# Side chains at the interface of a minibinder and Rap1a

The target was a Rap1a immunity protein domain-containing protein from Pseudomonas.

Target sequence: MSKLKIWRQWPLVGVLLLLPTLAHSVPDDGYKLIRICSVFIRLVDNPTQPANAFETSQAGECMGFMRGMRYMFRIQEAMHNSSVCMPKISNLDYVKSIVAYGNAHQELLAENESTMVIRSAAKLYPCK

Starting binder sequence: MSKEKKIALEIVKDAVEEIKELQKKKNPTNIDIAKYIGLYVEIYYIMKNFPEYLPEFKELLKEI

Predicted starting complex, target first:
Amino acid sequence: MSKLKIWRQWPLVGVLLLLPTLAHSVPDDGYKLIRICSVFIRLVDNPTQPANAFETSQAGECMGFMRGMRYMFRIQEAMHNSSVCMPKISNLDYVKSIVAYGNAHQELLAENESTMVIRSAAKLYPCK
Amino acid sequence: MSKEKKIALEIVKDAVEEIKELQKKKNPTNIDIAKYIGLYVEIYYIMKNFPEYLPEFKELLKEI
């Protein structure tokens, strides 16, 4: 069985073309992060609500990026090199907190999405 | 093995196992599909930050 069987049930060509050019196609900034993570929050809060393929992709992108960032904070904590000390909260609550912070601090939204998350998390979850 | 490498490989290994479990589902929900996409995005982000561990990441990815 092909390792890509589930993956190929999606518009795989579009996804493959996006991977090498992510930095060049659409700004990956805080505005994008708020947009895709608002979809993630809605889908998780309303699991029986229908979602189209575009919304499903946005929610997946939010989940993966935000979980990836959370793991990077964990690695930095283990290396004693973190300004972020992530509490034991659900991924949904973590995402909700970052989105709420971004909405209250719109000057961060023009920054790239990683910078926006790091600065928000450093304020929300300081180690000092 | 460094602590950094051990944690990064464990994160990717755990994500691979989650993907394998999702691949078993006959009728995945939209949330299952979102999670599937998210797990690949997560793996990509970890690998991007640790390119020096690419051979070990590739070995883990052979299962999916």

Every structure and every effect on binding described here was predicted by computer, not measured.

## Helix 2 and the target surface around G68

The first variant carried Y45->W in helix 2 of the binder, and predicted affinity fell sharply against the starting design, which served as the reference. Y45 had rested on the target's G68, M69 and M72. The tryptophan gave these up and met target F65 instead, while binder K35 picked up target M63. A glycine such as G68 leaves a shallow hollow on a helix where a flat ring can lie, and the larger indole probably could not settle into it. Y45 was kept.

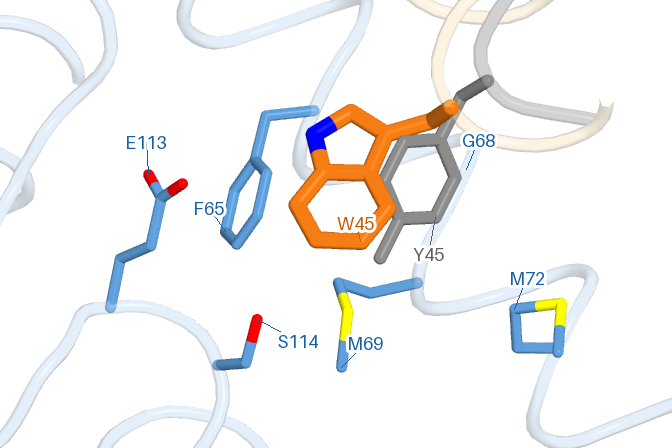
Y45->W beside target F65, G68, M69 and M72, with the old side chain in gray, the new one in orange and target residues in blue. Dashes in these pictures mark polar contacts in a single prediction; some don't hold up in repeat predictions, and the text doesn't count them.

Y36->P, earlier in helix 2, gave a far poorer predicted binder and was dropped. Neither residue held a steady contact with the target here, but contacts shifted elsewhere. Binder A34 lost target A59, binder E4 reached target M79, and binder N30 gained a hydrogen bond to the backbone of target Q49. Proline lacks the amide hydrogen that helical hydrogen bonding needs, so it probably distorted the helix that presented much of the binding surface.

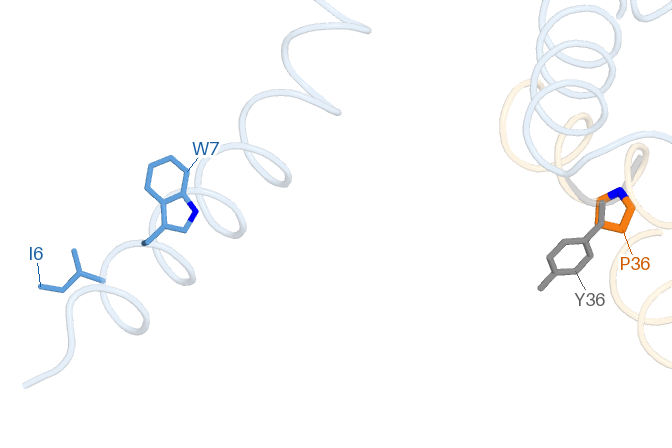
Y36->P, shown with target I6 and W7.

With Y45->F, predicted affinity rose. The phenylalanine kept the tyrosine's hold on target G68, M69 and M72 and added target F65. Binder K35 again met target M63, but it had also done so with tryptophan, so that contact alone did not account for the gain. Taken together, the three aromatic residues suggested a snug, nonpolar site that suited a plain ring better than one with a hydroxyl or a second fused ring. This variant became the reference.

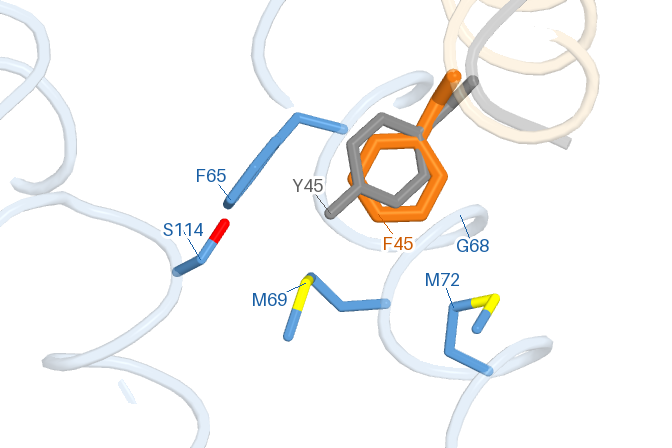
Y45->F among target F65, G68, M69 and M72.

The replacement E42->Q, about a turn back along helix 2, lowered predicted affinity. Both side chains lay against target G64, R67 and Y71, but the glutamate's salt bridge to R67 became a hydrogen bond. Glutamine has nearly the shape of glutamate without its charge, so the charge pairing appeared to contribute, at least in this reference. E42 stayed.

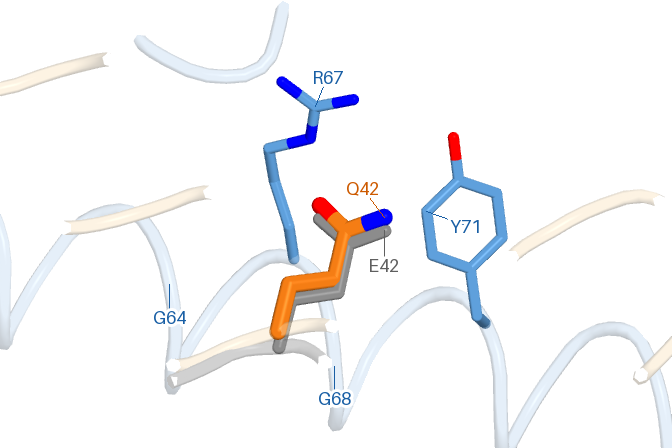
E42->Q next to target G64, R67, G68 and Y71.

## The start of helix 2 and the loop beyond its end

A34->I, near the start of helix 2, made a better predicted binder. The alanine had touched only target A59, whereas the isoleucine also reached target F40, L43 and T56. It probably filled a largely hydrophobic recess that a methyl group had left open.

Other contacts adjusted too. Binder I31 met target V44, binder V41 met target E61, and binder N30 formed a hydrogen bond to the backbone of target Q49. Meanwhile, binder I11, I33 and I37 drew away from target I75, T56 and S57, respectively. The reference now carried both I34 and F45.

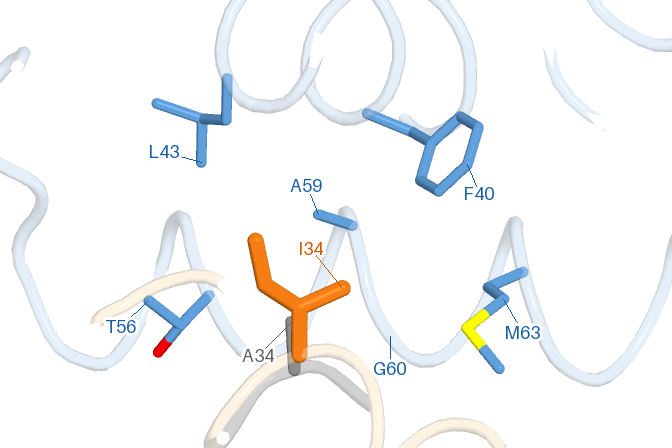
A34->I with target F40, L43, T56 and A59.

Predicted affinity fell with F50->V, in the loop after helix 2. The phenylalanine had spanned target M72 and I75, but the valine only grazed M72 and no longer reached I75. Its short, branched side chain seemed unable to cover this nonpolar patch from the loop. New helix 1 contacts, from binder E4 to target I75 and M79 and from binder I7 to target R74, did not make up the difference. F50 was retained.

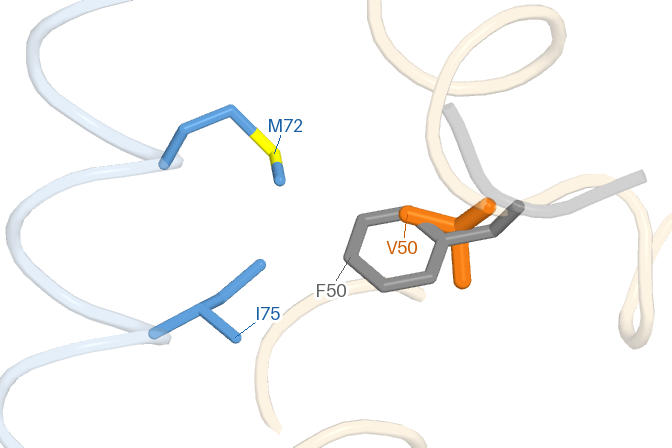
F50->V beside target M72 and I75.

Back at the start of helix 2, I33->K left predicted affinity about where it had been. The lysine, like the isoleucine, only brushed target T56, and binder I37 gained a contact with that threonine. Burying a charge is usually costly, so the tolerance for lysine suggested that position 33 was fairly exposed, unlike its neighbour I34. The reference kept I33.

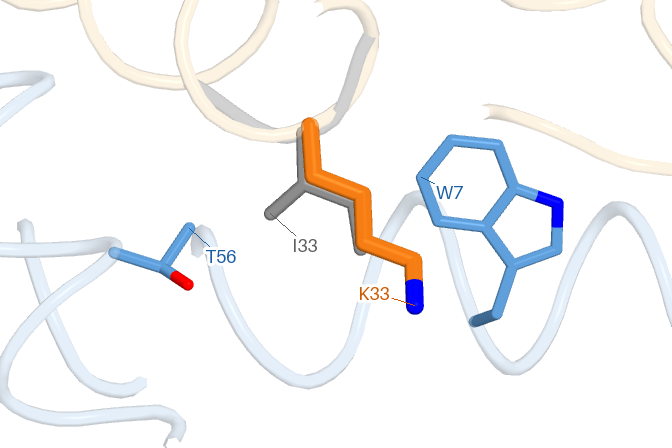
I33->K, shown with target W7 and T56.

## Along the face of helix 2

I46->H, toward the far end of helix 2, was neither a better nor a poorer predicted binder. The isoleucine had made only glancing contact with target G68 and Y71, while the histidine settled against Y71. Binder I11 also regained target I75, and binder I33 and I37 touched target T56. These added contacts brought no evident benefit, perhaps because partly burying a polar ring offset them. The replacement was not carried forward.

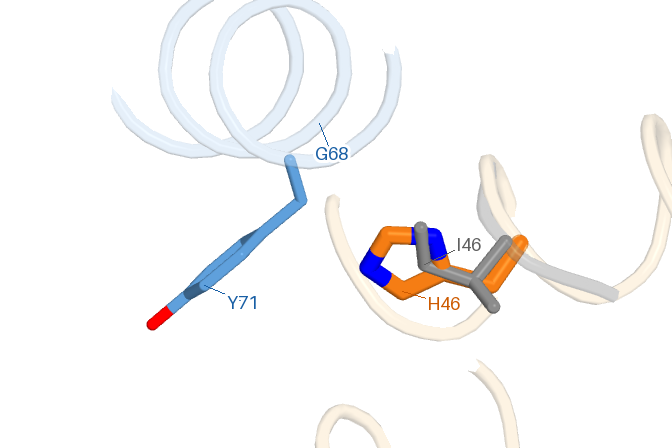
I46->H next to target G68 and Y71.

Shortening a side chain at the start of the helix with I31->V made little difference to predicted affinity. The isoleucine had leaned on target V44 and P47, and the valine, one carbon smaller, kept only P47. The contact with V44 therefore seemed to matter little. I31 remained in the reference.

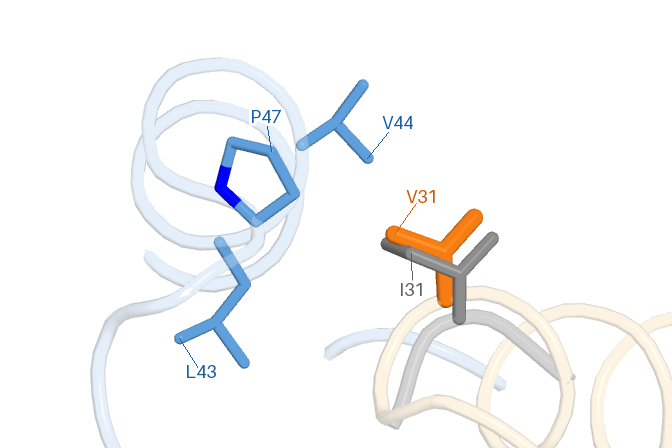
I31->V with target L43, V44 and P47.

Predicted affinity also held steady with V41->F, in the middle of helix 2. The ring preserved the valine's contacts with target E61 and G64 and extended to target G60, while binder I37 gained target T56 and S57. There was apparently room for a much larger side chain, although filling that room brought no clear reward. V41 was kept.

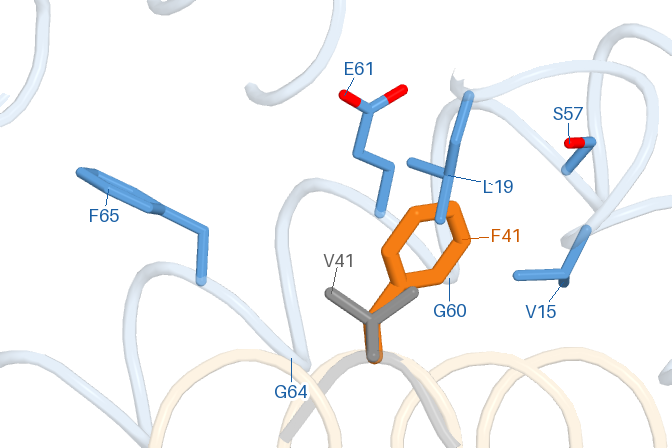
V41->F near target S57, G60, E61, G64 and F65.

E42->Q then recurred, now in the reference containing I34, and this time predicted affinity was essentially unchanged. As before, the glutamine stayed against target G64, R67 and Y71 and exchanged the salt bridge to R67 for a hydrogen bond. In helix 1, binder I11 gained target I75 and binder E10 lost its salt bridge to target R74.

The local chemistry was the same on both occasions, and the contacts did not clearly explain the different outcomes. The value of this charge seemed to depend on the rest of the design. The reference kept E42.

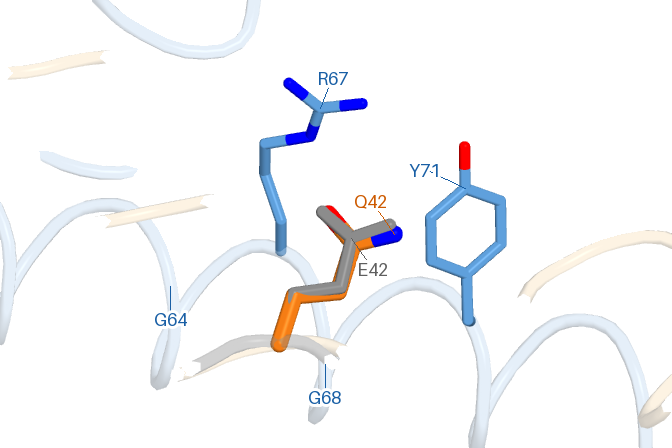
E42->Q, shown with target G64, R67, G68 and Y71.

K35->Q removed a positive charge from helix 2 and gave a comparable predicted binder. Both residues lay against target M63, and no contacts changed elsewhere. Lysine and glutamine each have a nonpolar stem below a polar tip, and that stem may have been all the methionine required. K35 stayed.

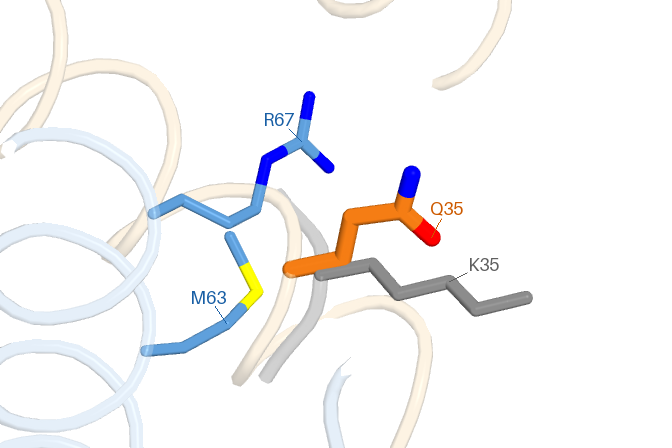
K35->Q beside target M63 and R67.

## The target surface around T56

With I34->L, early in helix 2, predicted affinity dropped steeply. The leucine still touched target F40, L43 and A59 but lost target T56. Binder I33 and I37 met that threonine instead, and binder L39 reached target M63.

Leucine and isoleucine have the same atoms, but isoleucine branches one carbon closer to the backbone. Of the residues tried here, only isoleucine reached T56, which suggested that the recess selected for shape as well as hydrophobic bulk. Even so, the modest change in contacts only partly explained so large a fall. I34 was retained.

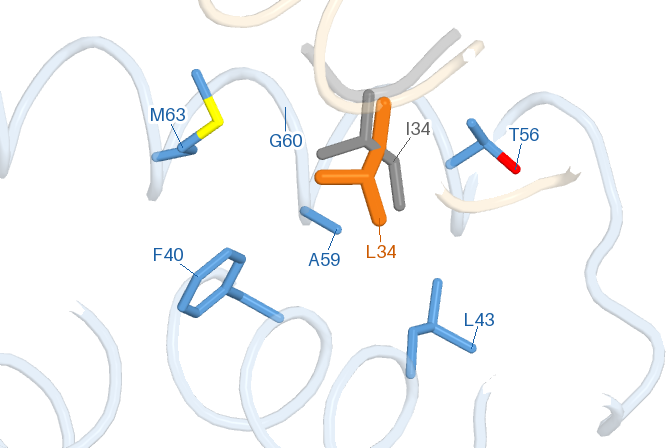
I34->L among target F40, L43, T56 and A59.

One residue earlier, I33->V had no appreciable effect on predicted affinity and was not adopted. The valine skimmed target T56 just as the isoleucine had. With isoleucine, lysine and valine all faring alike, position 33 appeared to lie at the rim of the interface, where the choice of side chain counted for little.

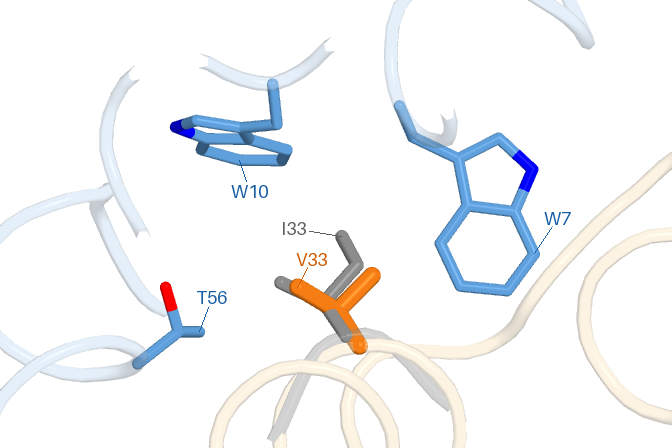
I33->V with target W7, W10 and T56.

A turn further along, I37->V yielded a predicted binder on a par with the reference. The isoleucine had touched target L12 and G60, and the valine kept G60 alone, while binder I33 made firmer contact with target T56. As at position 31, trimming a carbon removed a contact at no evident cost, so the reach to L12 was probably dispensable. The reference was unchanged.

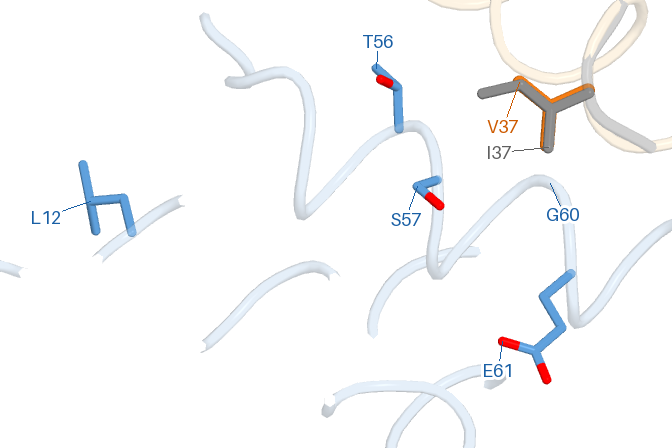
I37->V near target L12, T56 and G60.

## The loop facing target M72 and I75

F50->M, in the loop after helix 2, left predicted affinity roughly level. The methionine gave up the phenylalanine's contact with target M72 but stayed against target I75. Valine, which had fared worse than the reference, had not reached I75. The comparison suggested that this position needed a nonpolar side chain of sufficient length, whether or not it was aromatic. F50 was kept.

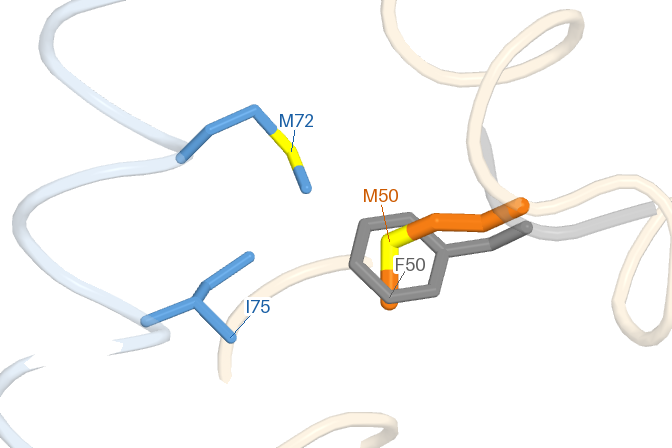
F50->M beside target M72 and I75.

## The whole interface

The best design combined A34->I and Y45->F. It was a far better predicted binder than the starting design, and its interface was modelled with confidence.

Final binder sequence: MSKEKKIALEIVKDAVEEIKELQKKKNPTNIDIIKYIGLYVEIYFIMKNFPEYLPEFKELLKEI

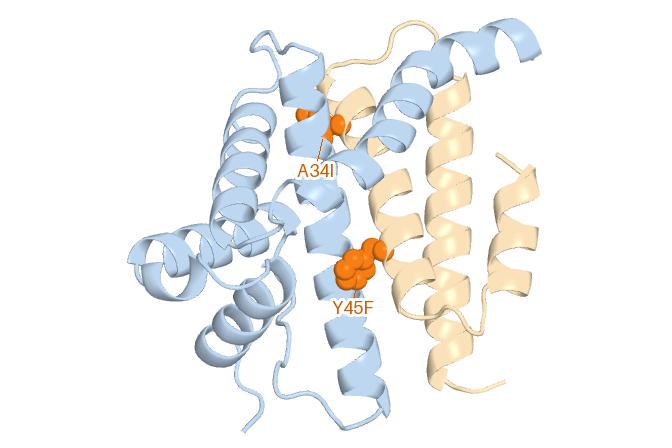
The final complex, with the target in pale blue, the binder in pale orange and the side chains from A34->I and Y45->F as orange spheres.

For this target, the predictions favored a binder whose helix 2 carried closely fitted hydrophobic side chains at positions 34 and 45. They preferred isoleucine at 34, against target F40, L43, T56 and A59, and phenylalanine at 45, against target F65, G68, M69 and M72. At binder position 50 they favored a nonpolar residue long enough to reach target I75, either phenylalanine or methionine. Glutamate was the safer choice at binder position 42, opposite target R67, although its advantage appeared in only one of two backgrounds.

Helix 1 added nonpolar contacts from binder I7 and I11 to target I75 and Y71, and salt bridges from binder E10 and E18 to target R74 and R67, but no replacement tested those positions. Binder positions 31, 33, 35, 37, 41 and 46 tolerated the replacements tried without clear gain or loss.

The predictions argued against proline at binder position 36 within helix 2, tryptophan or tyrosine at 45, valine at 50, and alanine or even the closely related leucine at 34.